The surface covered by this antibody Fv was mostly helical, with exposed leucines and tryptophans lying among charged side chains and a short loop between the helices. It belonged to a WXG100 family type VII secretion target from Arthrobacter.

Target sequence: MDGQAVWRFPDDPGGGVAVQVSAFEAELRRHRDILDDLRRQALSVTLLSWESPAGRSFRTYLWARCAELARTVELLGAAAEELGSYGRLLGEAELLQRQVGL

Starting design: VH: QVQLVQSGAEVKKPGSSVKVSCKASGGNFRKYAISWVRQAPGQGLEWMGGIIPADGTTNYAQKFQGRVTITADESTSTAYMELSSLRSEDTAVYYCARLSAKKKKKKKKGFEVSEIWGQGTTVTVSS VL: QSALTQPASVSASPGQSITISCTGTSSPVGVDFAYSWYQQHPGKAPKLLIFDVDLRQSGVSHRFSGSKSGNTASLTISGLQAEDEADYYCSSGKPPVITVFGTGTKVTVL

The two are predicted to dock like this:
Amino acid sequence: MDGQAVWRFPDDPGGGVAVQVSAFEAELRRHRDILDDLRRQALSVTLLSWESPAGRSFRTYLWARCAELARTVELLGAAAEELGSYGRLLGEAELLQRQVGL
Amino acid sequence: QVQLVQSGAEVKKPGSSVKVSCKASGGNFRKYAISWVRQAPGQGLEWMGGIIPADGTTNYAQKFQGRVTITADESTSTAYMELSSLRSEDTAVYYCARLSAKKKKKKKKGFEVSEIWGQGTTVTVSS
Amino acid sequence: QSALTQPASVSASPGQSITISCTGTSSPVGVDFAYSWYQQHPGKAPKLLIFDVDLRQSGVSHRFSGSKSGNTASLTISGLQAEDEADYYCSSGKPPVITVFGTGTKVTVL
Repeated sequence: MDGQAVWRFPDDPGGGVAVQVSAFEAELRRHRDILDDLRRQALSVTLLSWESPAGRSFRTYLWARCAELARTVELLGAAAEELGSYGRLLGEAELLQRQVGL
Repeated sequence: QVQLVQSGAEVKKPGSSVKVSCKASGGNFRKYAISWVRQAPGQGLEWMGGIIPADGTTNYAQKFQGRVTITADESTSTAYMELSSLRSEDTAVYYCARLSAKKKKKKKKGFEVSEIWGQGTTVTVSS
Repeated sequence: QSALTQPASVSASPGQSITISCTGTSSPVGVDFAYSWYQQHPGKAPKLLIFDVDLRQSGVSHRFSGSKSGNTASLTISGLQAEDEADYYCSSGKPPVITVFGTGTKVTVL
């Protein structure tokens, strides 16, 4: 156990590692939302008519970028969900540890 | 007010072709794609293909590749769908639709969408 | 393109909420591009409700909402009303030029 800290909720059960994990979850969700907004902006451009062969190539390019952004948005969402579940488990463990004097 | 008005019902014999028109009134015809969707009696929606009028880009569902031709005439603001080598299973209502998107006002995020549909054209294929 | 599978029918009483699922068979629904939801009353053209998972078309009631999880998109109708009795279709693809429709769901208001 040397080099490992025994953590506790401070004065509020929400102040420990579980709270830090919850804050990180919120930050992941914020970045996901920003990227999803960018994806939607690019998507809206693909809906417009293009009057040239260069425009047709650009639409294909934008579709590829939208697909990449969609994958990233989904991965961030999944990571945020797992982090939320982990944070709840950490909060329960911290509470139990305090109750048994650890 | 934007509308899509389609040509009237048609009765066709097997092996013939049908050409359905879709006239846009109002709005910018060149700006937005026109899609064609059919629905056989008692069945679901089936996408056939679409066209982007400004550059003539077309896409067709694999099922209809080689039988369907979609065109647009900018001077009349009219899209056309022609289906050849008709069979009885091509009996359906044929719809055109136009999806429009606009950026929201400058300081708002995202975009607004509006999709309008024609009234449908019944095509009956029988001997 | 993936096939999009929906339940054949869903029913509920007025005022209740229902959820209609739309599941892809070979890849995550909407990984390529947008999910959309359509309402169709008998004898009428379909009407777009939801574009790109949860973007409501202008003029569509806030009782309709969309979501997505994994390979499944969902349409929720809250506060079910008699006029909501209709067929509902999901779709996906590369808008505006490529679309695949789901199998369709008949909603019955009891």

Every structure and effect described here was computed by modelling the complex, not measured. Numbering is sequential along each chain rather than by an antibody scheme. Binder residues are marked VH or VL, and unmarked residues belong to the target. Each round mutated the template, meaning the best design so far, and was judged against it.

## Round 1

VH Arg30Phe/Gly110Ile/Phe111Asp was combined with VL Phe33Arg. VH Arg30 had formed a salt bridge with Glu51, VH Gly110 had no lasting contact, VH Phe111 lay against Arg40, Leu43 and Ser44, and VL Phe33 touched Cys66.

The set was predicted to weaken binding. The pose shifted, with VH Ile110 meeting Ser44 and Leu48 and VL Arg33 meeting Ala67, while VH positions 30 and 111 disengaged. The lost salt bridge and aromatic packing probably outweighed the gains.

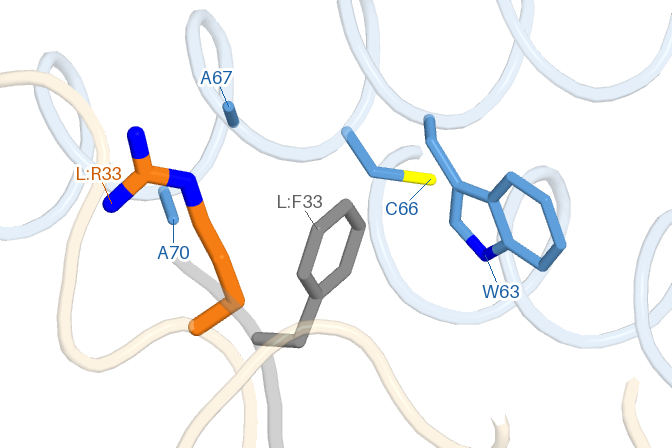
VL Phe33Arg beside Trp63, Cys66, Ala67 and Ala70, with the old side chain gray, the new one orange and target residues blue. In every panel, a dashed line is a polar contact in that particular model; the text counts only contacts that most of the models share.

## Round 2

VH Arg30His/Asp55Ser and VL Phe51Gly altered, respectively, the Glu51 salt bridge, a contact with Arg56, and a framework ring resting on Leu43 and Leu47.

Predicted binding weakened sharply, and no reliable pose emerged. Stripping the ring from the two leucines was a plausible cause, though not an isolated one.

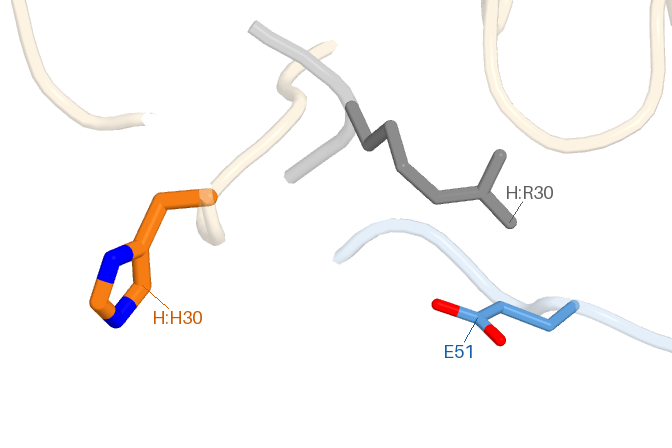
VH Arg30His near Glu51, overlaid on the template's pose.

## Round 3

In VL Gly30Trp/Phe51Met/Asp52Tyr, the glycine had grazed Ala70, the phenylalanine had covered Leu43 and Leu47, and the aspartate had formed salt bridges with Arg39 and Arg40.

These mutations were predicted to weaken binding greatly, leaving the Fv's placement uncertain. Depriving two arginines of their shared countercharge may have contributed.

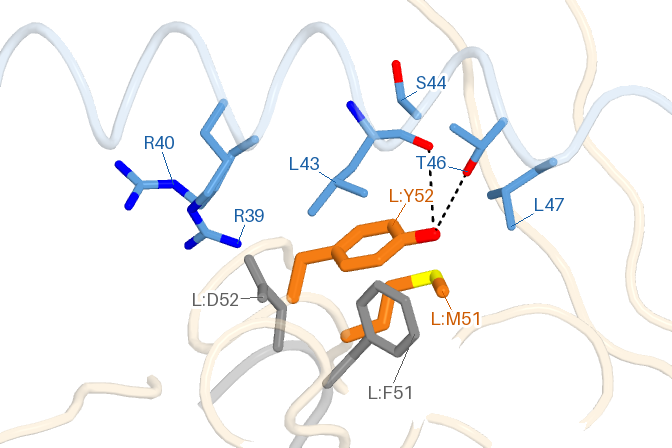
VL Phe51Met/Asp52Tyr with Arg39, Arg40, Leu43 and Leu47.

## Round 4

VH Lys31Met/Asp55Ser/Lys109Arg replaced a lysine that brushed Leu47, Leu48 and Ser49, an aspartate against Arg56, and a lysine without a steady partner.

Binding was predicted to weaken. Yet VH Met31 made backbone hydrogen bonds with Ser49, VH Ser55 still touched Arg56, and VH Arg109 reached Asp37. The contacts did not explain the decline, although removing negative charge near Arg56 might have mattered.

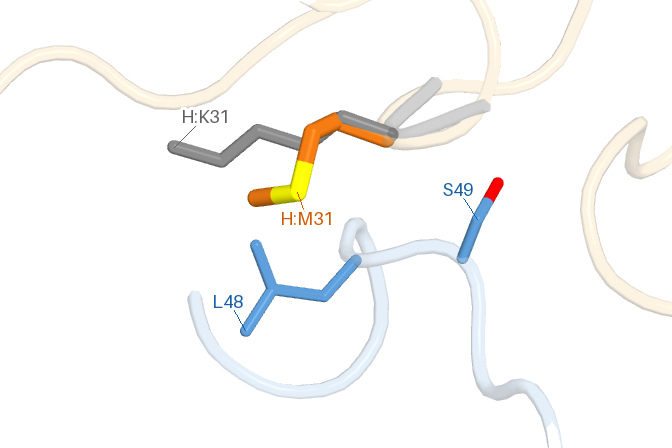
VH Lys31Met beside Leu48 and Ser49.

## Round 5

VH Ala54Gly accompanied VL Phe33Tyr/Asp52Met/Pro96Phe. In that order, the original residues had contacted Glu51, Cys66, the Arg39 and Arg40 pair, and Trp63.

Much weaker binding was predicted, without a dependable pose. Suspicion again fell on losing the VL Asp52 carboxylate, whose charge methionine could not supply.

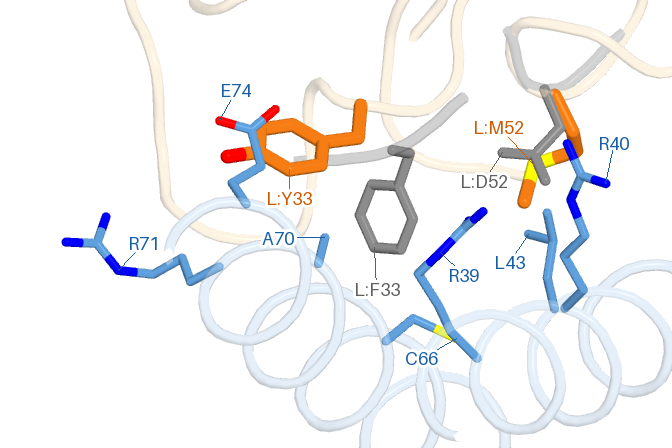
VL Phe33Tyr/Asp52Met on the template's pose, near Arg39, Arg40, Leu43 and Cys66.

## Round 6

Next came VL Asp32Tyr/Leu55Phe/Pro95Phe/Pro96Arg. The aspartate had skimmed Ala67 and the leucine Arg40. Both prolines had contacted Trp63, and VL Pro95 also rested on Leu47.

The combination was predicted to weaken binding, and its contacts could not be assigned with confidence. Proline restricts the backbone, so replacing both with bulky residues may have disturbed CDR-L3.

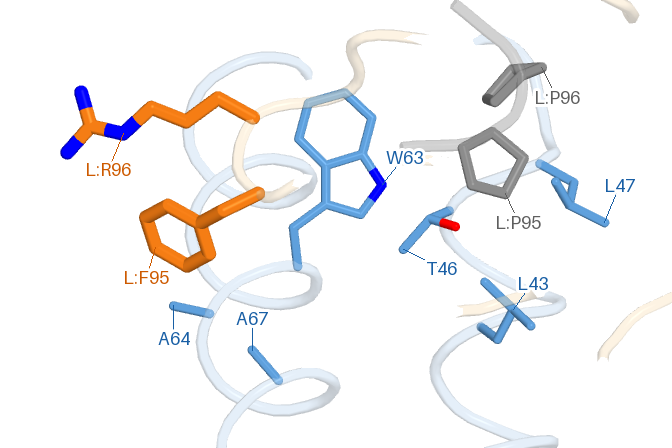
VL Pro95Phe/Pro96Arg near Leu47 and Trp63, superimposed on the template's pose.

## Round 7

VH Leu99Gly/Phe111Tyr was paired with VL Gly30Ile/Asp52Leu. VH Leu99 and VL Gly30 had lightly touched Leu47 and Ala70, respectively. VH Phe111 had covered Arg40, Leu43 and Ser44, and VL Asp52 had bridged Arg39 and Arg40.

Modelled binding weakened severely, and the pose was unresolved. Leucine resembles aspartate in shape but is uncharged, so the missing salt bridges remained a likely cause.

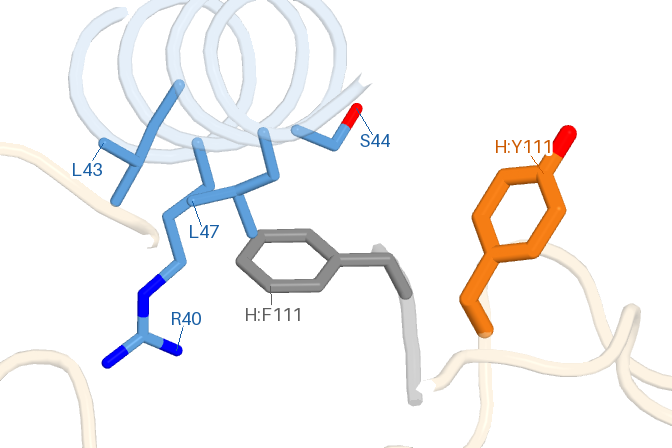
VH Phe111Tyr on the template's pose, with Arg40, Leu43, Ser44 and Leu47.

## Round 8

VL Phe33Leu/Phe51Leu/Asp52Leu replaced the ring on Cys66, the ring on Leu43 and Leu47, and the partner of Arg39 and Arg40.

The prediction was for far weaker binding, with no trustworthy pose. Hydrophobicity alone apparently could not satisfy this partly charged patch.

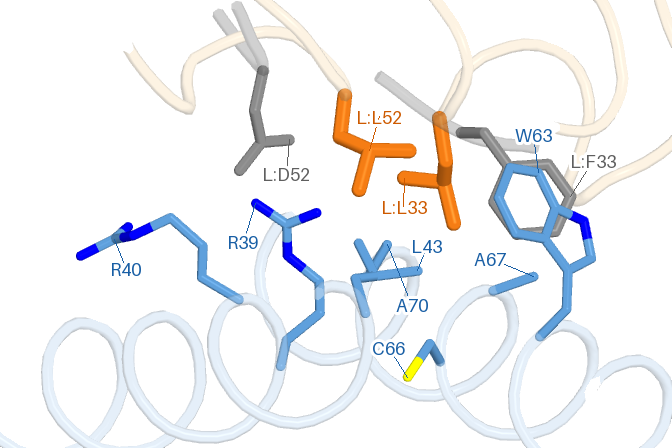
VL Phe33Leu/Asp52Leu with Arg39, Arg40, Trp63 and Cys66.

## Round 9

VH Ala33Ile and VL Gly93Leu enlarged two small residues, neither of which had consistently touched the target.

The pair was predicted to strengthen binding and became the template. VH Ile33 packed against Trp50 and VL Leu93 against Trp63. Elsewhere, VH Asp55 gained a backbone hydrogen bond to Arg56, and CDR-L1 settled onto Ala70. The larger aliphatic groups probably filled space beside the indole rings, though their separate contributions were unknown.

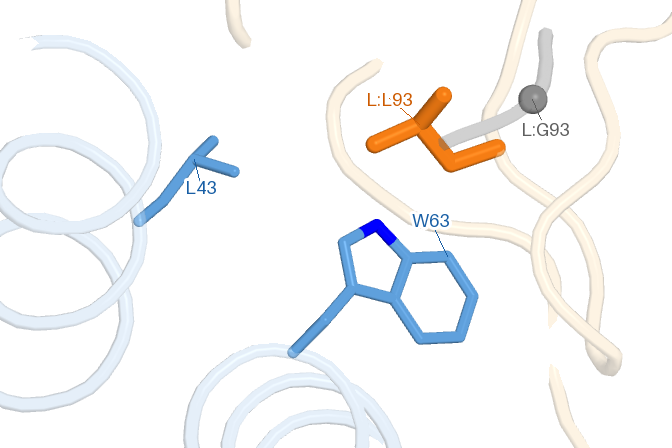
VL Gly93Leu beside Leu43 and Trp63.

## Round 10

VH Lys31Phe/Phe111Tyr was joined by VL Leu55Gln. In the new template, VH Lys31 touched Glu51, VH Phe111 lay on Arg40, Ser44 and Leu47, and VL Leu55 met Arg40.

Predicted binding weakened. VH Phe31 contacted Ser49 and Glu51, and VL Gln55 stayed on Arg40, but VH Tyr111 kept only Ser44, and VH Thr57 lost a hydrogen bond to Arg56. That bond, or the added polarity near Arg40, may have accounted for the cost.

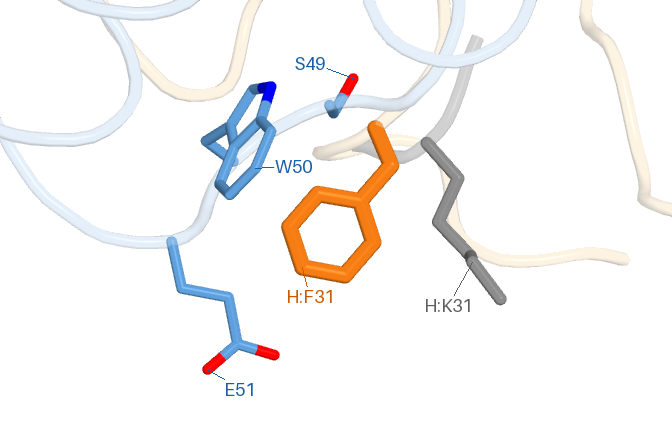
VH Lys31Phe with Ser49, Trp50 and Glu51.

## Round 11

Of the residues replaced in VH Gly56Asp/Phe111Leu and VL Ser26Thr/Gly30Gln, only the phenylalanine had packed firmly, on Arg40, Ser44 and Leu47. VH Gly56 had grazed Arg56, VL Gly30 had grazed Arg71, and the serine had no regular partner.

Predicted binding was essentially unchanged, so the template stayed. VH Leu111 touched only Ser44, and the other three made no stable contact. The aromatic ring therefore seemed dispensable when a nonpolar side chain took its place.

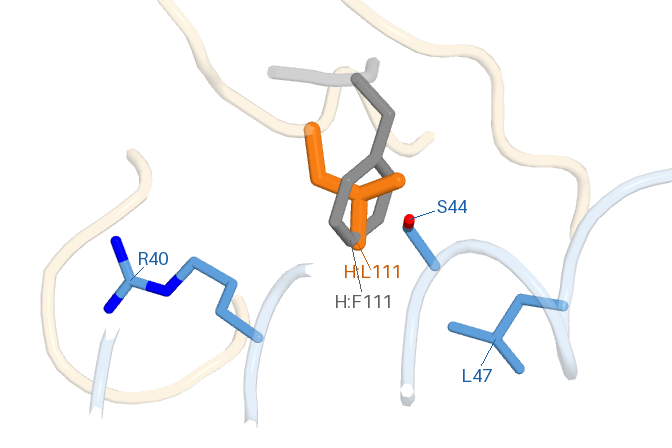
VH Phe111Leu with Arg40, Ser44 and Leu47.

## Round 12

VH Lys31Arg/Lys109Asn came with VL Leu93Gln/Lys94Tyr. VH Lys31 had touched Glu51, while VH Lys109 was unengaged. VL Leu93 had packed against Trp63, which VL Lys94 only brushed.

These changes were predicted to weaken binding, even though VH Arg31 gained a salt bridge with Glu51. VL Gln93 and VL Val97 no longer held Trp63, and VH Asp55 lost a salt bridge with Arg59. Polar glutamine was probably a poor substitute for leucine beside the indole.

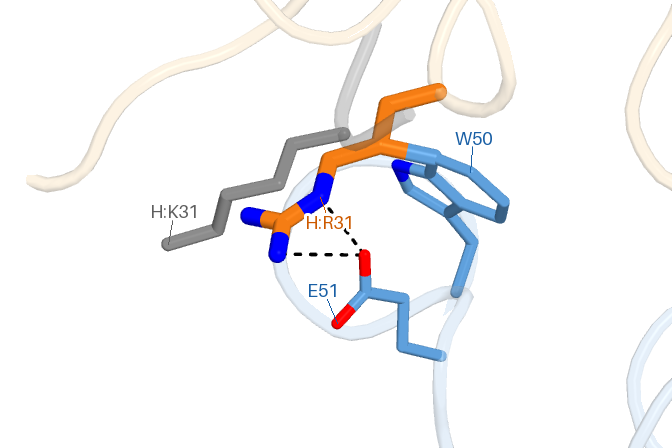
VH Lys31Arg beside Trp50 and Glu51.

## Round 13

VH Ala54Pro and VL Val29Tyr/Asp52Arg replaced an alanine at the edge of Trp50, a valine whose backbone hydrogen-bonded to Arg71, and the aspartate at Arg39 and Arg40.

A large weakening was predicted, and no convincing pose formed. A third arginine would likely repel the target's pair, although the other mutations may have shared the blame.

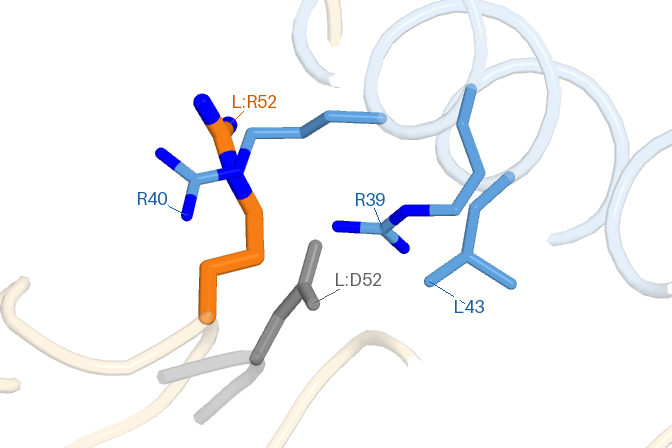
VL Asp52Arg overlaid on the template's pose, near Arg39, Arg40 and Leu43.

## Round 14

In VL Asp32Pro/Phe33Ile/Pro96Gly, the aspartate had lacked a steady contact, the phenylalanine had spanned Trp63, Cys66, Ala67 and Ala70, and the proline had just reached Trp63.

Binding was predicted to strengthen, and all three were carried forward. VL Ile33 packed against Leu43, Trp63, Cys66 and Ala67 and made a backbone hydrogen bond to Arg39, while the other two barely met the target. The smaller, branched side chain may have seated CDR-L1 better between the helices, perhaps helped by the neighboring proline.

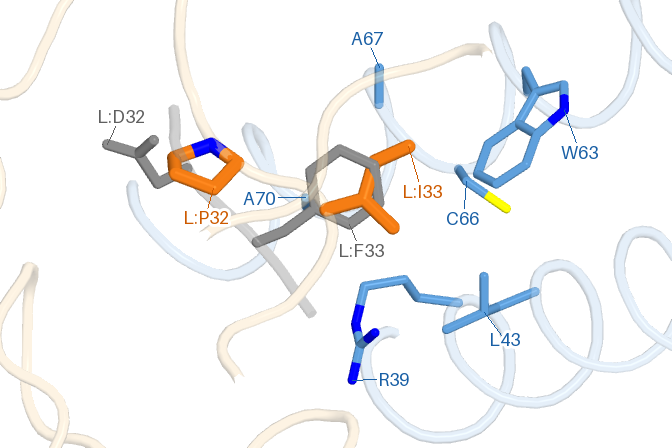
VL Asp32Pro/Phe33Ile with Arg39, Leu43, Trp63, Cys66, Ala67 and Ala70.

## Round 15

VH Ala54Ser/Lys104Leu was combined with VL Gly96Glu/Val97Gly. Neither VH residue had a persistent contact. VL Gly96 had skimmed Trp63, and VL Val97 had packed against it.

Stronger binding was predicted, making this the template. VH Ser54 hydrogen-bonded to the Trp50 backbone and touched Glu51, while VL Glu96 hydrogen-bonded to Thr60 and lay against Trp63. VH Leu104 stayed unengaged, and VL Gly97 only grazed Trp63. The new hydrogen bonds offered the likeliest explanation.

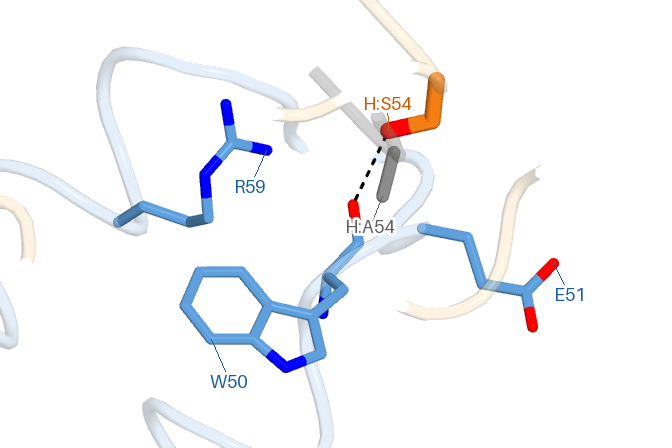
VH Ala54Ser with Trp50, Glu51 and Arg59.

## Round 16

VH Ile52Gly and VL Phe51Tyr/Gly97Asn changed an isoleucine on Trp50 and Arg59, the ring on Leu43 and Leu47, and a glycine bordering Trp63.

Predicted binding held about level, and the template was kept. VH Gly52 lost contact, VL Tyr51 retained only Leu47, and VL Asn97 packed against Trp63. Gains and losses may have cancelled.

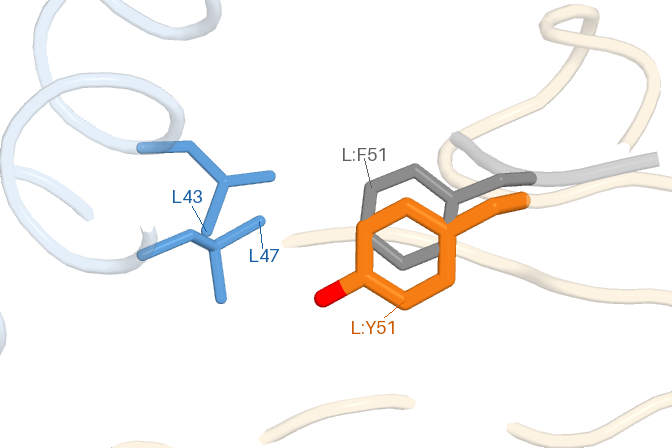
VL Phe51Tyr beside Leu43 and Leu47.

## The resulting design

The best design came from round 15 and carried VH Ala33Ile/Ala54Ser/Lys104Leu and VL Asp32Pro/Phe33Ile/Gly93Leu/Pro96Glu/Val97Gly. It was predicted to bind far more strongly than the starting design, with moderate confidence in the modelled interface.

Final design: VH: QVQLVQSGAEVKKPGSSVKVSCKASGGNFRKYIISWVRQAPGQGLEWMGGIIPSDGTTNYAQKFQGRVTITADESTSTAYMELSSLRSEDTAVYYCARLSAKKLKKKKKGFEVSEIWGQGTTVTVSS VL: QSALTQPASVSASPGQSITISCTGTSSPVGVPIAYSWYQQHPGKAPKLLIFDVDLRQSGVSHRFSGSKSGNTASLTISGLQAEDEADYYCSSLKPEGITVFGTGTKVTVL

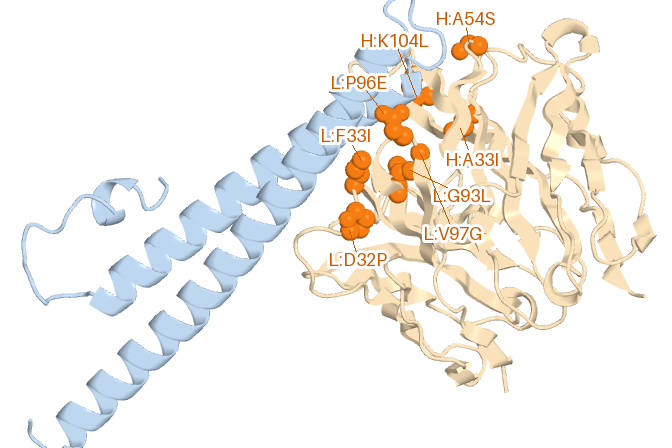
The whole final complex, with the target pale blue, the binder pale orange and side chains that differ from the start as orange spheres.

Because mutations always came in groups, preferences at single positions remained inferences. The predictions favored aliphatic side chains on the hydrophobic patches: VH Ile33 on Trp50, VL Leu93 on Trp63, and VL Ile33 between Leu43 and Trp63, along with an aromatic ring at VL position 51 over Leu47. Around these, they favored acids facing arginines, with VL Asp52 at Arg39 and Arg40 and VH Asp55 at Arg56 and Arg59, plus hydrogen bonds from VH Ser54 and VL Glu96.

They disfavored sets that made VL position 93 or VH position 111 more polar, or that removed the ring at VL position 51. Above all, they favored keeping VL Asp52, since every variant lacking it was predicted to bind far more weakly.